The target is a response regulatory domain-containing protein from Legionella.

Target sequence: MPIPFILLVEDNLIALTTIQSLAKQSQCRWLSADNAELAFSLATENQFDLIITDLGLPDFSGLELATRIRDWEVLNNKKPVPIIGLTVHAMNEEALSAGMNDLFMKPLTKADFQKLLADYVSK

Starting binder sequence: NSEIERRRRKLERDRRYLPSLEEALREAEKRGSDPEYIRMLREQIRLSRRAIREEEEIIRRLEEAAQ

Predicted structure:
């Protein structure tokens, strides 16, 4: 049973610490990025099982990040990584158009995190 | 000063996050949302207010030292 490897993209330290605690409690490994450009670099240099990204990032949006990752995957014949957006507002269709797999409300609960792992990582 | 600028950007991110949490809490309480979610919102609001206050003080001291 392989240990999940997750990319956490969040520019707010309080929000990031919450997600990191959930990942630790769930026995995951992770890397973190506090902006979209770093997140893109990490996503293309590593093979993550799941990417969790805030939509509101300081340089460019999590929606644009998802689009760029999908474009890179097509160009490089890579299997699409699951990408989950985090938002403080109920939003939806723009995320799917950008190539995200789902949206969750911030802050994530333990139940939310377990659902993400079950739905997207534990195949 | 690049350190002051970096800290102001962090402060602005916290200042942007806090009102979003406060609005989310009002909506969650109105709807009778999951108690764990409401508790997490309240905790993040408390931590955000503290972080803003602390960062404001650090920036103030750095600006005074640069005079």
């Amino acid at each position: 049973m392989p240990i999940p490897f997750i990319l956490l993209v969040e520019d707010n330290l309080i929000a990031l610490t919450t997600i990191q605690s959930l990942a630790k409690q769930s026995q995951c490994r992770w890397l973190s990025a506090d902006n979209a450009e770093l997140a893109f670099s990490l996503a293309t240099e590593n093979q993550f099982d799941l990417i969790i990204t805030d939509l509101g990032l300081p340089d460019f949006s999590g929606l644009e990040l998802a689009t760029r990752i999908r474009d890179w995957e097509v160009l490089n014949n890579k299997k699409p990584v699951p990408i989950i957006g985090l938002t403080v507002h109920a939003m939806n269709e723009e995320a799917l158009s950008a190539g995200m797999n789902d949206l969750f409300m911030k802050p994530l609960t333990k139940a939310d995190f377990q659902k993400l792992l079950a739905d997207y990582v534990s195949k | 000063n690049s350190e002051i600028e970096r800290r102001r950007r962090k402060l602005e991110r916290d200042r942007r996050y806090l009102p979003s949490l406060e609005e989310a809490l009002r909506e969650a309480e109105k709807r009778g949302s999951d108690p764990e979610y409401i508790r997490m919102l309240r905790e993040q609001i408390r931590l955000s207010r503290r972080a803003i206050r602390e960062e404001e003080e650090i920036i103030r001291r750095l600006e005074e030292a640069a005079q």

All structures and outcomes described here are model predictions, and none has been measured in an experiment.

## Step 1: Arg16Tyr

According to the structural model, Arg16Tyr decreases binding relative to the reference, meaning the best design so far, here the starting binder. Arg16, on the binder's first helix, forms a salt bridge with target Asp11. Tyrosine replaces a flexible, charged chain with a neutral ring, which may suit this acidic spot poorly, but the variant has no reliable pose to confirm it. The reference stays.

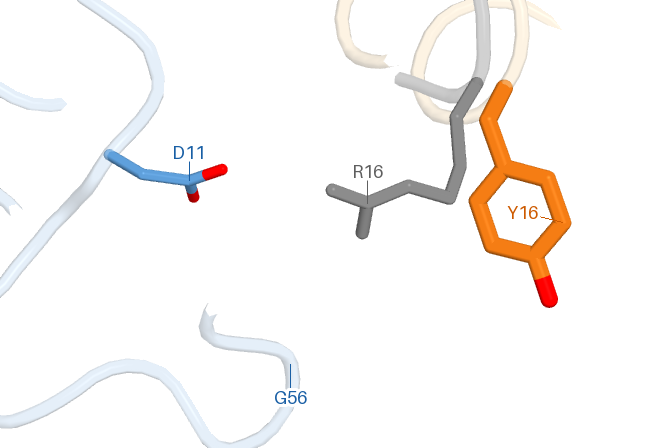
Arg16Tyr laid onto the earlier pose near target Asp11 and Gly56, with the old side chain gray, the new one orange and target residues blue. Dashes in these pictures mark polar contacts in a single prediction; the text counts only contacts that most of the models share.

## Step 2: Tyr17Trp and Gln44Thr

Carrying Tyr17Trp and Gln44Thr, the binder is predicted to bind less well than the reference. Tyr17 lies against target Asn12, Ala15 and Lys106. Gln44, on the second helix, touches target Ile14 and Pro107 and hydrogen-bonds to Thr18. Tryptophan may be too bulky, or threonine too short, but the variant cannot be placed with confidence. Neither mutation is kept.

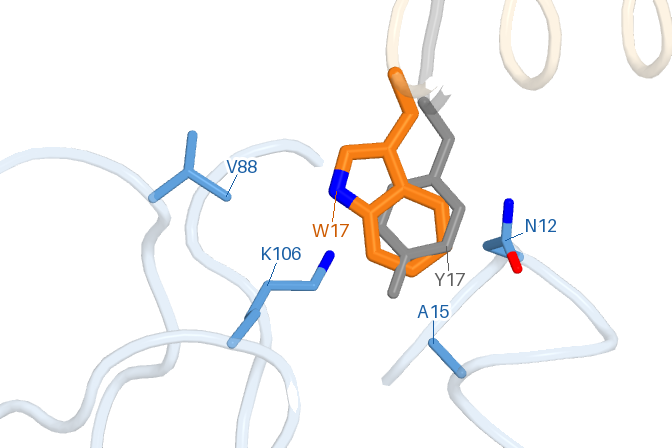
Tyr17Trp beside target Asn12, Ala15, Val88 and Lys106.

## Step 3: Asp14Glu and Tyr37Phe

With the reference as the baseline, Asp14Glu with Tyr37Phe lowers predicted affinity. Asp14 hydrogen-bonds to target Asn12, while Tyr37 bonds to the backbone of target Lys106 and rests on Pro107 and Thr109. Glutamate moves the carboxylate outward, and phenylalanine lacks the hydroxyl. Either could cost a hydrogen bond, though the pose is too uncertain to tell. Both are dropped.

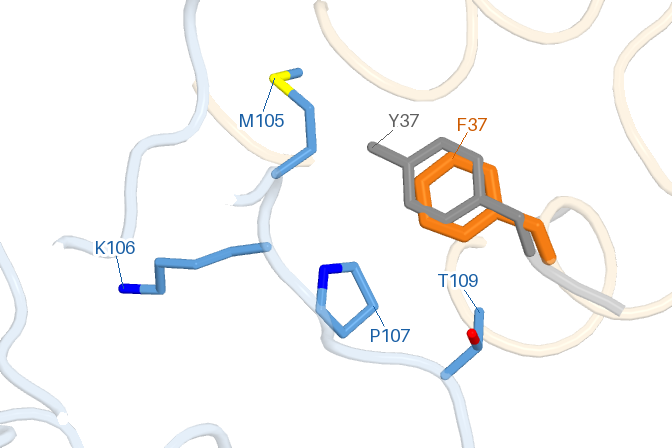
Tyr37Phe laid onto the earlier pose near target Met105, Lys106, Pro107 and Thr109.

## Step 4: Arg16Gln

Arg16Gln is expected to leave binding about as it is. The salt bridge with target Asp11 disappears, and glutamine only grazes target Val88. The pose also shifts: target Pro107 exchanges binder Tyr37, Met40 and Leu41 for Tyr17 and Leu21, and Arg13 reaches target Gly56. The bridge thus seems dispensable when other contacts compensate. Arg16 remains in the reference.

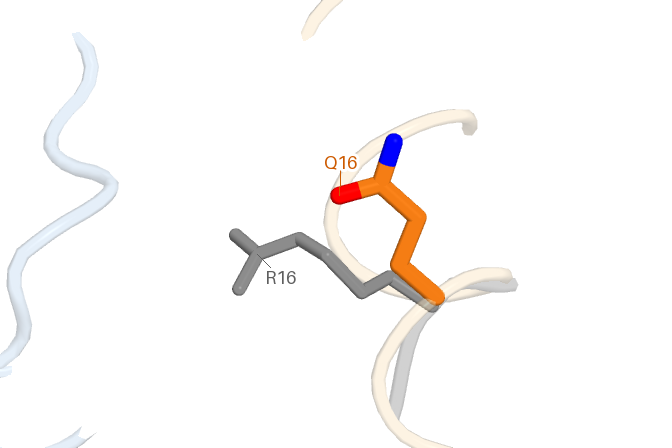
Arg16Gln with the old binder laid onto the new pose and no target residue close enough to draw.

## Step 5: Glu36Asp

In the structural model, Glu36Asp leaves binding essentially unaffected. Glu36, on the second helix, only brushes target Lys110, and the shorter aspartate makes no lasting contact. Target Pro107 again changes partners, from binder Tyr37, Met40 and Leu41 to Leu21 and Ala24, while Met40 meets target Thr18. Different contacts need not mean a better interface, and the mutation is not kept.

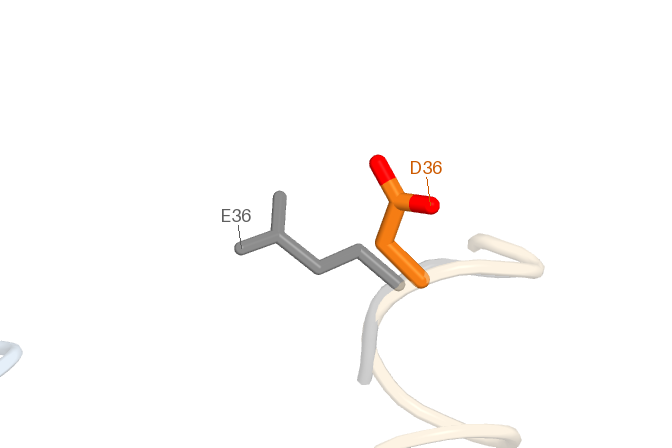
Glu36Asp with the old binder laid onto the new pose and no target residue within drawing range.

## Step 6: Met40Leu

With Met40Leu, the binder shows improved predicted binding over the reference. Met40 lies across Pro107, Leu108 and Thr109 in a target loop. Leucine gives up Leu108 but keeps the other contacts, while binder Glu36 now meets target Thr109 and Tyr37 meets target Met105. A compact, less flexible hydrophobic side chain may let the second helix settle closer. This design becomes the reference.

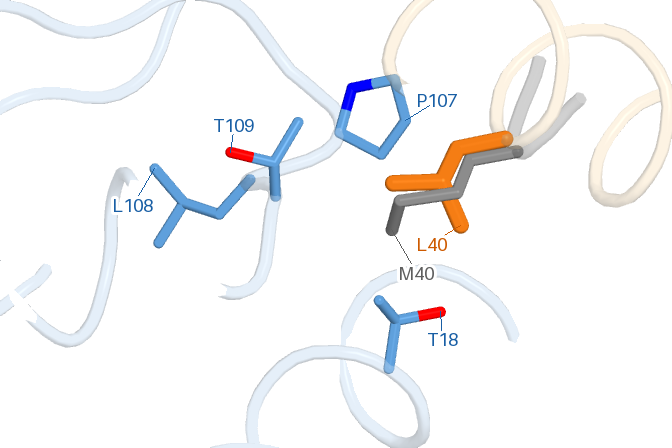
Met40Leu among target Thr18, Pro107, Leu108 and Thr109.

## Step 7: Ser20Tyr and Glu43Thr

Against the new reference, Ser20Tyr with Glu43Thr sharply lowers predicted affinity. Ser20, on the first helix, touches target Val88, whereas Glu43, on the second, has no stable partner on the target. One mutation adds bulk at the interface, and the other removes a charge and introduces a poorer helix former. No dependable pose emerges, so neither can be singled out. The pair is discarded.

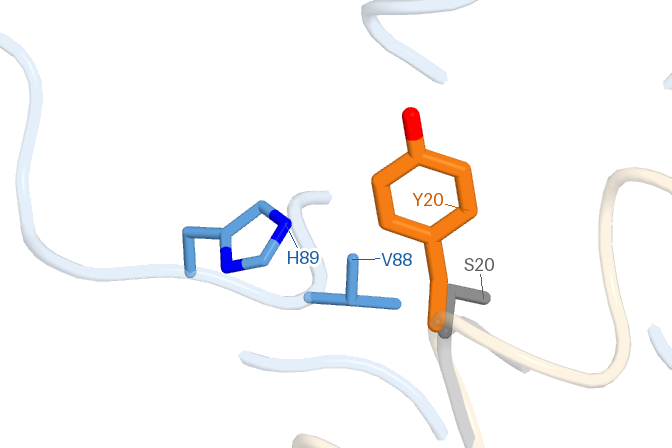
Ser20Tyr laid onto the earlier pose near target Val88 and His89.

## Step 8: Arg16Ala

Arg16Ala is expected to weaken binding. Alanine loses the salt bridge with target Asp11 and makes no steady contact of its own. Binder Arg13 gains a hydrogen bond to the backbone of target Gly56 and touches Pro58, apparently without making up the loss. Since glutamine was tolerated earlier, position 16 may favor a long, flexible polar chain more than a charge as such. Arginine stays.

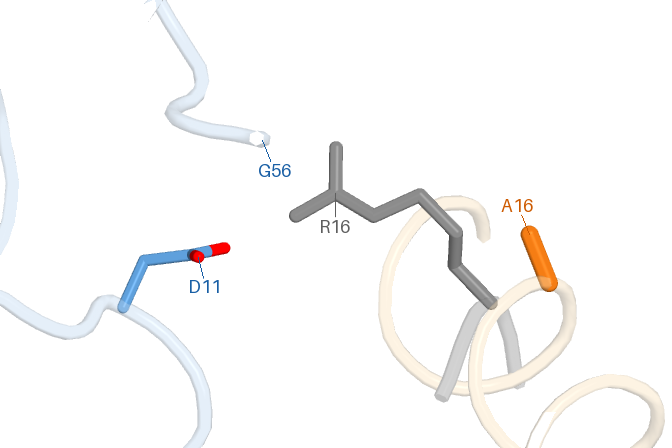
Arg16Ala near target Asp11 and Gly56.

## Step 9: Pro19Arg

According to the structural model, Pro19Arg greatly increases binding. Neither residue has a steady contact with the target. Nearby, binder Arg13 gains contact with target Pro58, and Asp14 comes close to the like-charged target Asp11, which hardly explains the gain. Proline lacks a backbone NH and distorts helices, so removing it plausibly steadies the first helix; the added positive charge may also help. Arg19 joins the reference.

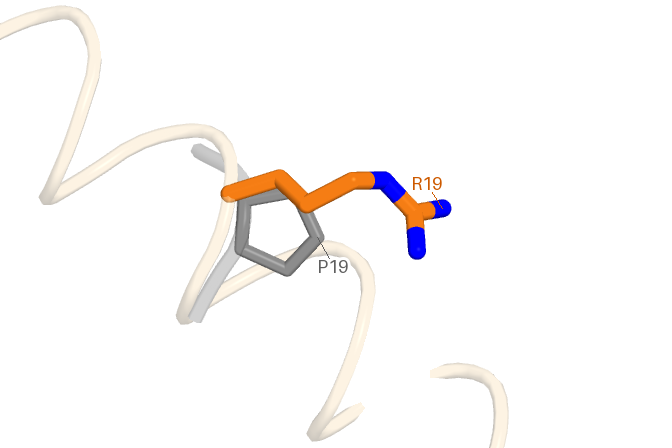
Pro19Arg, with no target residue close enough to draw.

## Step 10: Tyr17Asp

Carrying Tyr17Asp, the binder is predicted to be severely impaired in binding. The ring's contacts with target Asn12, Ala15 and Lys106 vanish, and a negative charge now sits near target Asp11. Lost packing and electrostatic repulsion probably act together. The reference keeps Tyr17.

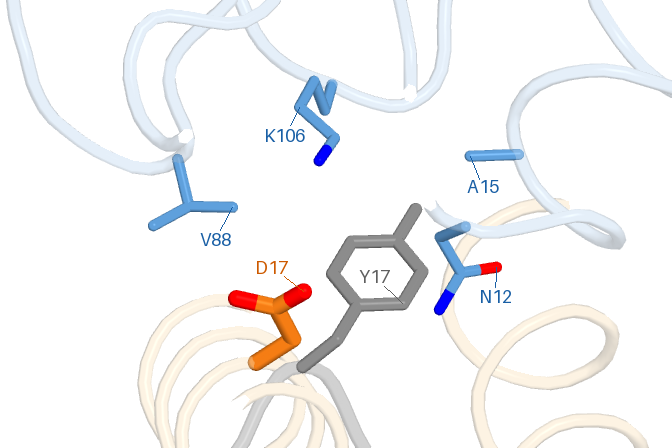
Tyr17Asp amid target Asn12, Ala15, Val88 and Lys106.

## Step 11: Ser20His and Leu62Ala

Ser20His with Leu62Ala keeps predicted affinity near that of the reference. Histidine retains the contact with target Val88 and hydrogen-bonds to the backbone of Lys106, while binder Tyr37 loses its bond to that same residue. Binder Leu21 gains contact with target Pro107, and position 62 stays off the interface. Exchanging one bonding partner for another may explain the even result. Neither mutation is carried forward.

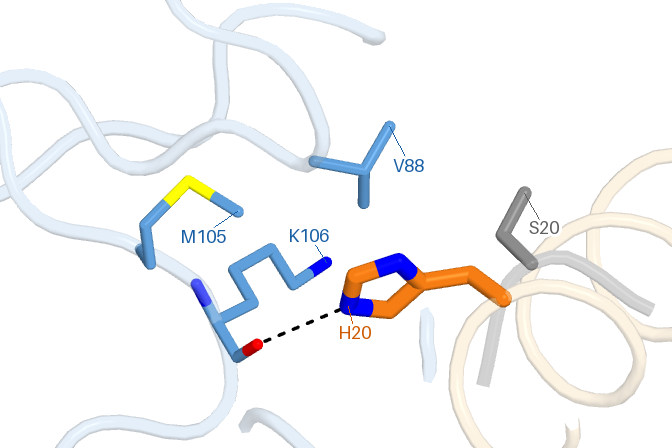
Ser20His beside target Val88, Met105 and Lys106.

## Step 12: Tyr17Thr and Gln44Ile

Together, Tyr17Thr and Gln44Ile are expected to weaken binding greatly. Threonine has little of the surface that Tyr17 offers target Asn12, Ala15 and Lys106, and isoleucine cannot form the hydrogen bond from Gln44 to target Thr18. Both losses are plausible causes, but the variant's placement is unreliable and their effects cannot be separated. Both are dropped.

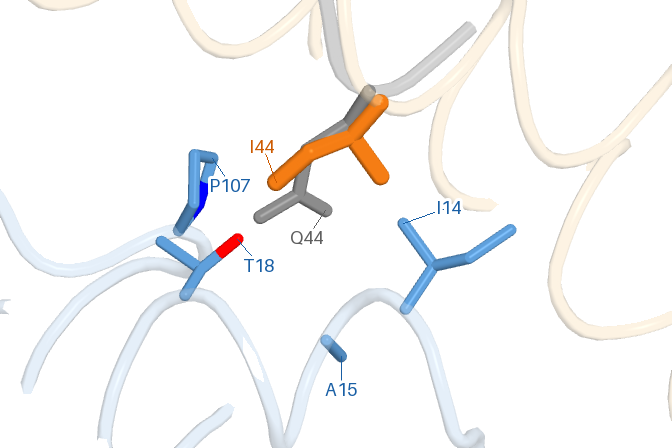
Gln44Ile near target Ile14, Ala15, Thr18 and Pro107.

## Step 13: Leu41Phe

The structural model indicates that Leu41Phe strongly decreases binding. Phenylalanine still touches target Pro107, as leucine does. However, binder Tyr37 loses its hydrogen bond to the backbone of target Lys106, and Gln44 loses contact with target Ile14. The larger ring may prop the second helix away from the surface, disturbing its neighbors one turn to either side. Leu41 stays.

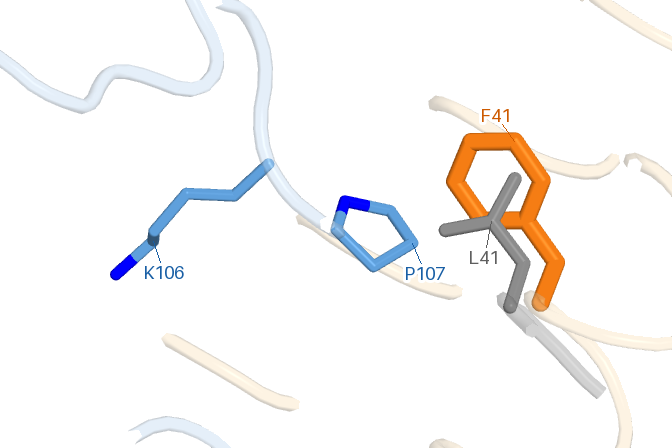
Leu41Phe beside target Lys106 and Pro107.

## Step 14: Asp14Thr and Leu40Met

With Asp14Thr and Leu40Met, the binder is predicted to bind far less well than the reference. Threonine removes the like-charge pairing with target Asp11, but gives up the hydrogen bond to Asn12 and merely skims that residue. Methionine regains target Leu108, yet reverses the favorable mutation of step 6. Both may contribute, and neither is kept.

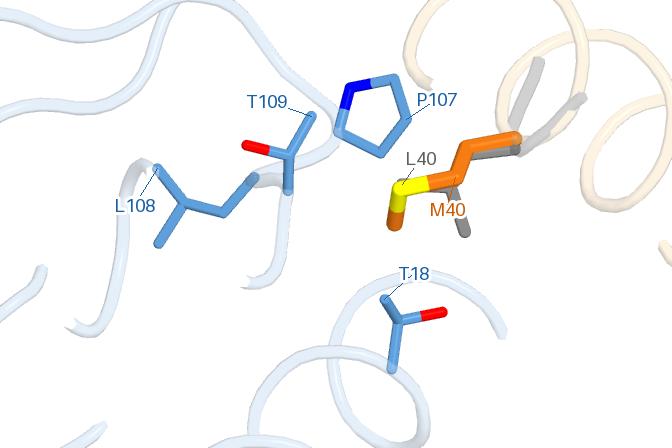
Leu40Met among target Thr18, Pro107, Leu108 and Thr109.

## Step 15: Ser20Tyr and Ala51Tyr

With the reference as the baseline, Ser20Tyr with Ala51Tyr raises predicted affinity. Tyr20 lies against target Val88 and Lys106 and hydrogen-bonds to the Lys106 backbone, as binder Tyr37 loses its bond there. On the second helix, Ala51 scarcely reaches target Ile14, whereas Tyr51 rests on Leu13. Both rings cover nonpolar surface, so credit cannot be divided. Ser20Tyr also appeared in step 7, alongside Glu43Thr and with Pro19 still present, which suggests that context matters. Both tyrosines enter the reference.

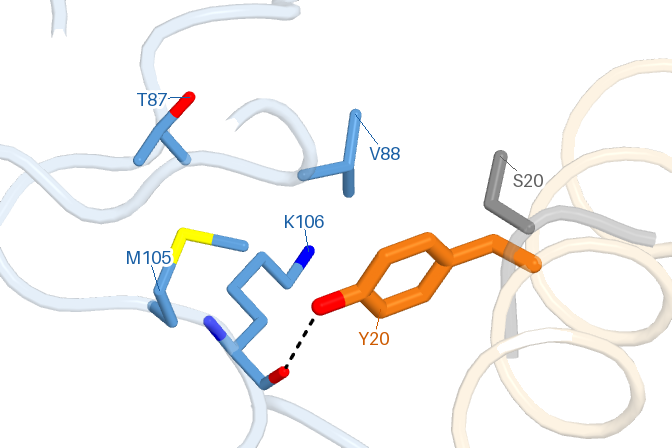
Ser20Tyr beside target Thr87, Val88, Met105 and Lys106.

## Step 16: Ser48Asn and Glu55Gln

Ser48Asn with Glu55Gln is expected to improve binding. Ser48 only grazes target Ile14, while the longer asparagine sits against it and hydrogen-bonds to target Asn12. Binder Tyr17 loses target Ala15, and Gln44 loses target Ile14. Position 55 has no steady target contact before or after. The new hydrogen bond is an attractive explanation, but removing a negative charge may matter too. Both mutations are carried forward.

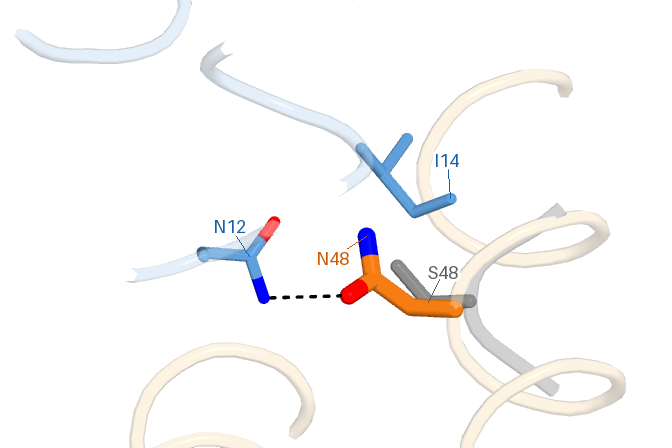
Ser48Asn beside target Asn12 and Ile14.

## Step 17: Lys10Met and Leu47Phe

According to the structural model, Lys10Met with Leu47Phe markedly decreases binding. Lys10 hydrogen-bonds to the backbone of target Asp11, whereas methionine only leans on that residue and brings no positive charge. Phe47 keeps leucine's contact with target Ile14, and binder Arg13 gains contacts with target Gly56 and Leu57. The lost polar interaction is a likely cost, though the bulkier ring is not ruled out. The reference stays.

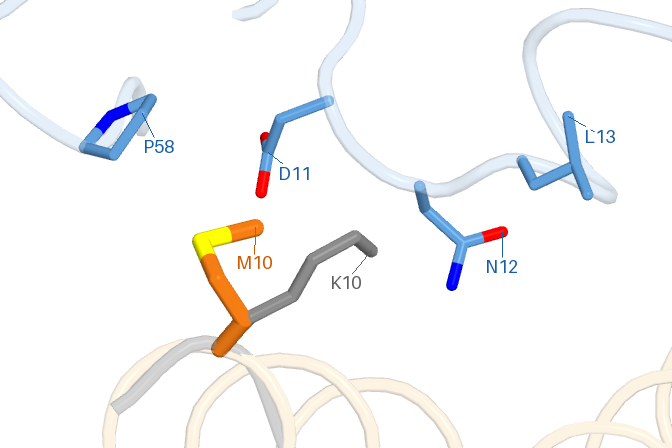
Lys10Met near target Asp11, Asn12, Leu13 and Pro58.

## Step 18: Tyr20Arg and Asn48Asp

Carrying Tyr20Arg and Asn48Asp, the binder is much impaired in predicted binding. Arg20 keeps target Val88 but loses both the packing and the backbone bond at Lys106, and binder Leu40 loses target Pro107. Asp48 preserves asparagine's contacts while adding a negative charge. Binder Tyr37 regains its bond to target Lys106, Tyr17 regains target Ala15, and Arg13 bonds to target Gly56, apparently without compensating. Losing the ring, adding the charges, or both may be responsible. Neither mutation is kept.

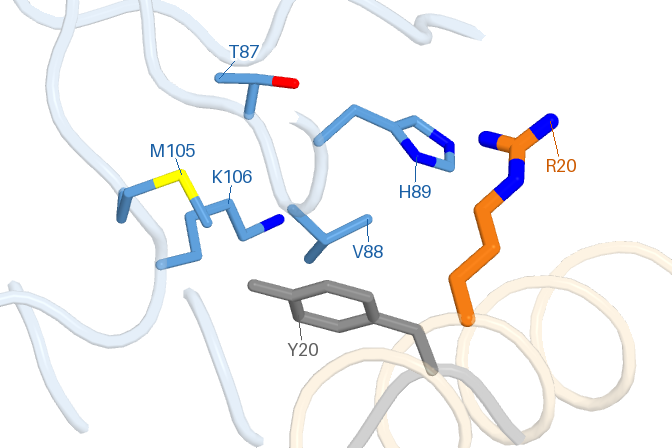
Tyr20Arg near target Thr87, Val88, His89, Met105 and Lys106.

## The final design

The best design is the reference from step 16, carrying Pro19Arg, Ser20Tyr, Met40Leu, Ser48Asn, Ala51Tyr and Glu55Gln. It is predicted to bind far better than the starting binder, with a confidently modelled interface.

Final binder sequence: NSEIERRRRKLERDRRYLRYLEEALREAEKRGSDPEYIRLLREQIRLNRRYIREQEEIIRRLEEAAQ

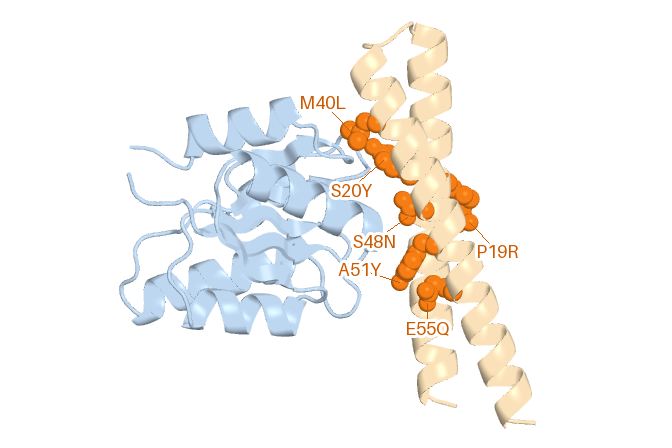
The final complex, with the target pale blue, the binder pale orange and side chains that differ from the start as orange spheres.

## What this target wants

On the binder's first helix, the predictions favor basic residues around target Asp11: Lys10 bonds to its backbone and Arg13 forms a salt bridge. Asp14 hydrogen-bonds to target Asn12 despite the like charge nearby. Tyrosines at 17 and 20 cover target Val88 and Lys106, and Tyr20 also bonds to the Lys106 backbone. Position 16 does best with a long polar side chain, and arginine is strongly preferred to proline at 19, probably for the helix's sake.

On the second helix, they favor leucines at 40 and 41 against target Pro107, and Gln44 reaching target Thr18. Leu47, Asn48 and Tyr51 cover target Ile14 and Leu13, with Asn48 also bonding to Asn12. Support for several of these choices comes only from paired mutations.

The predictions argue most directly against aspartate at 17, phenylalanine at 41, methionine at 40, proline at 19, and alanine or tyrosine at 16. Overall, they favor well-formed helices that present positive charge near target Asp11, aromatic rings over Val88 and Lys106, and compact hydrophobic side chains against Pro107.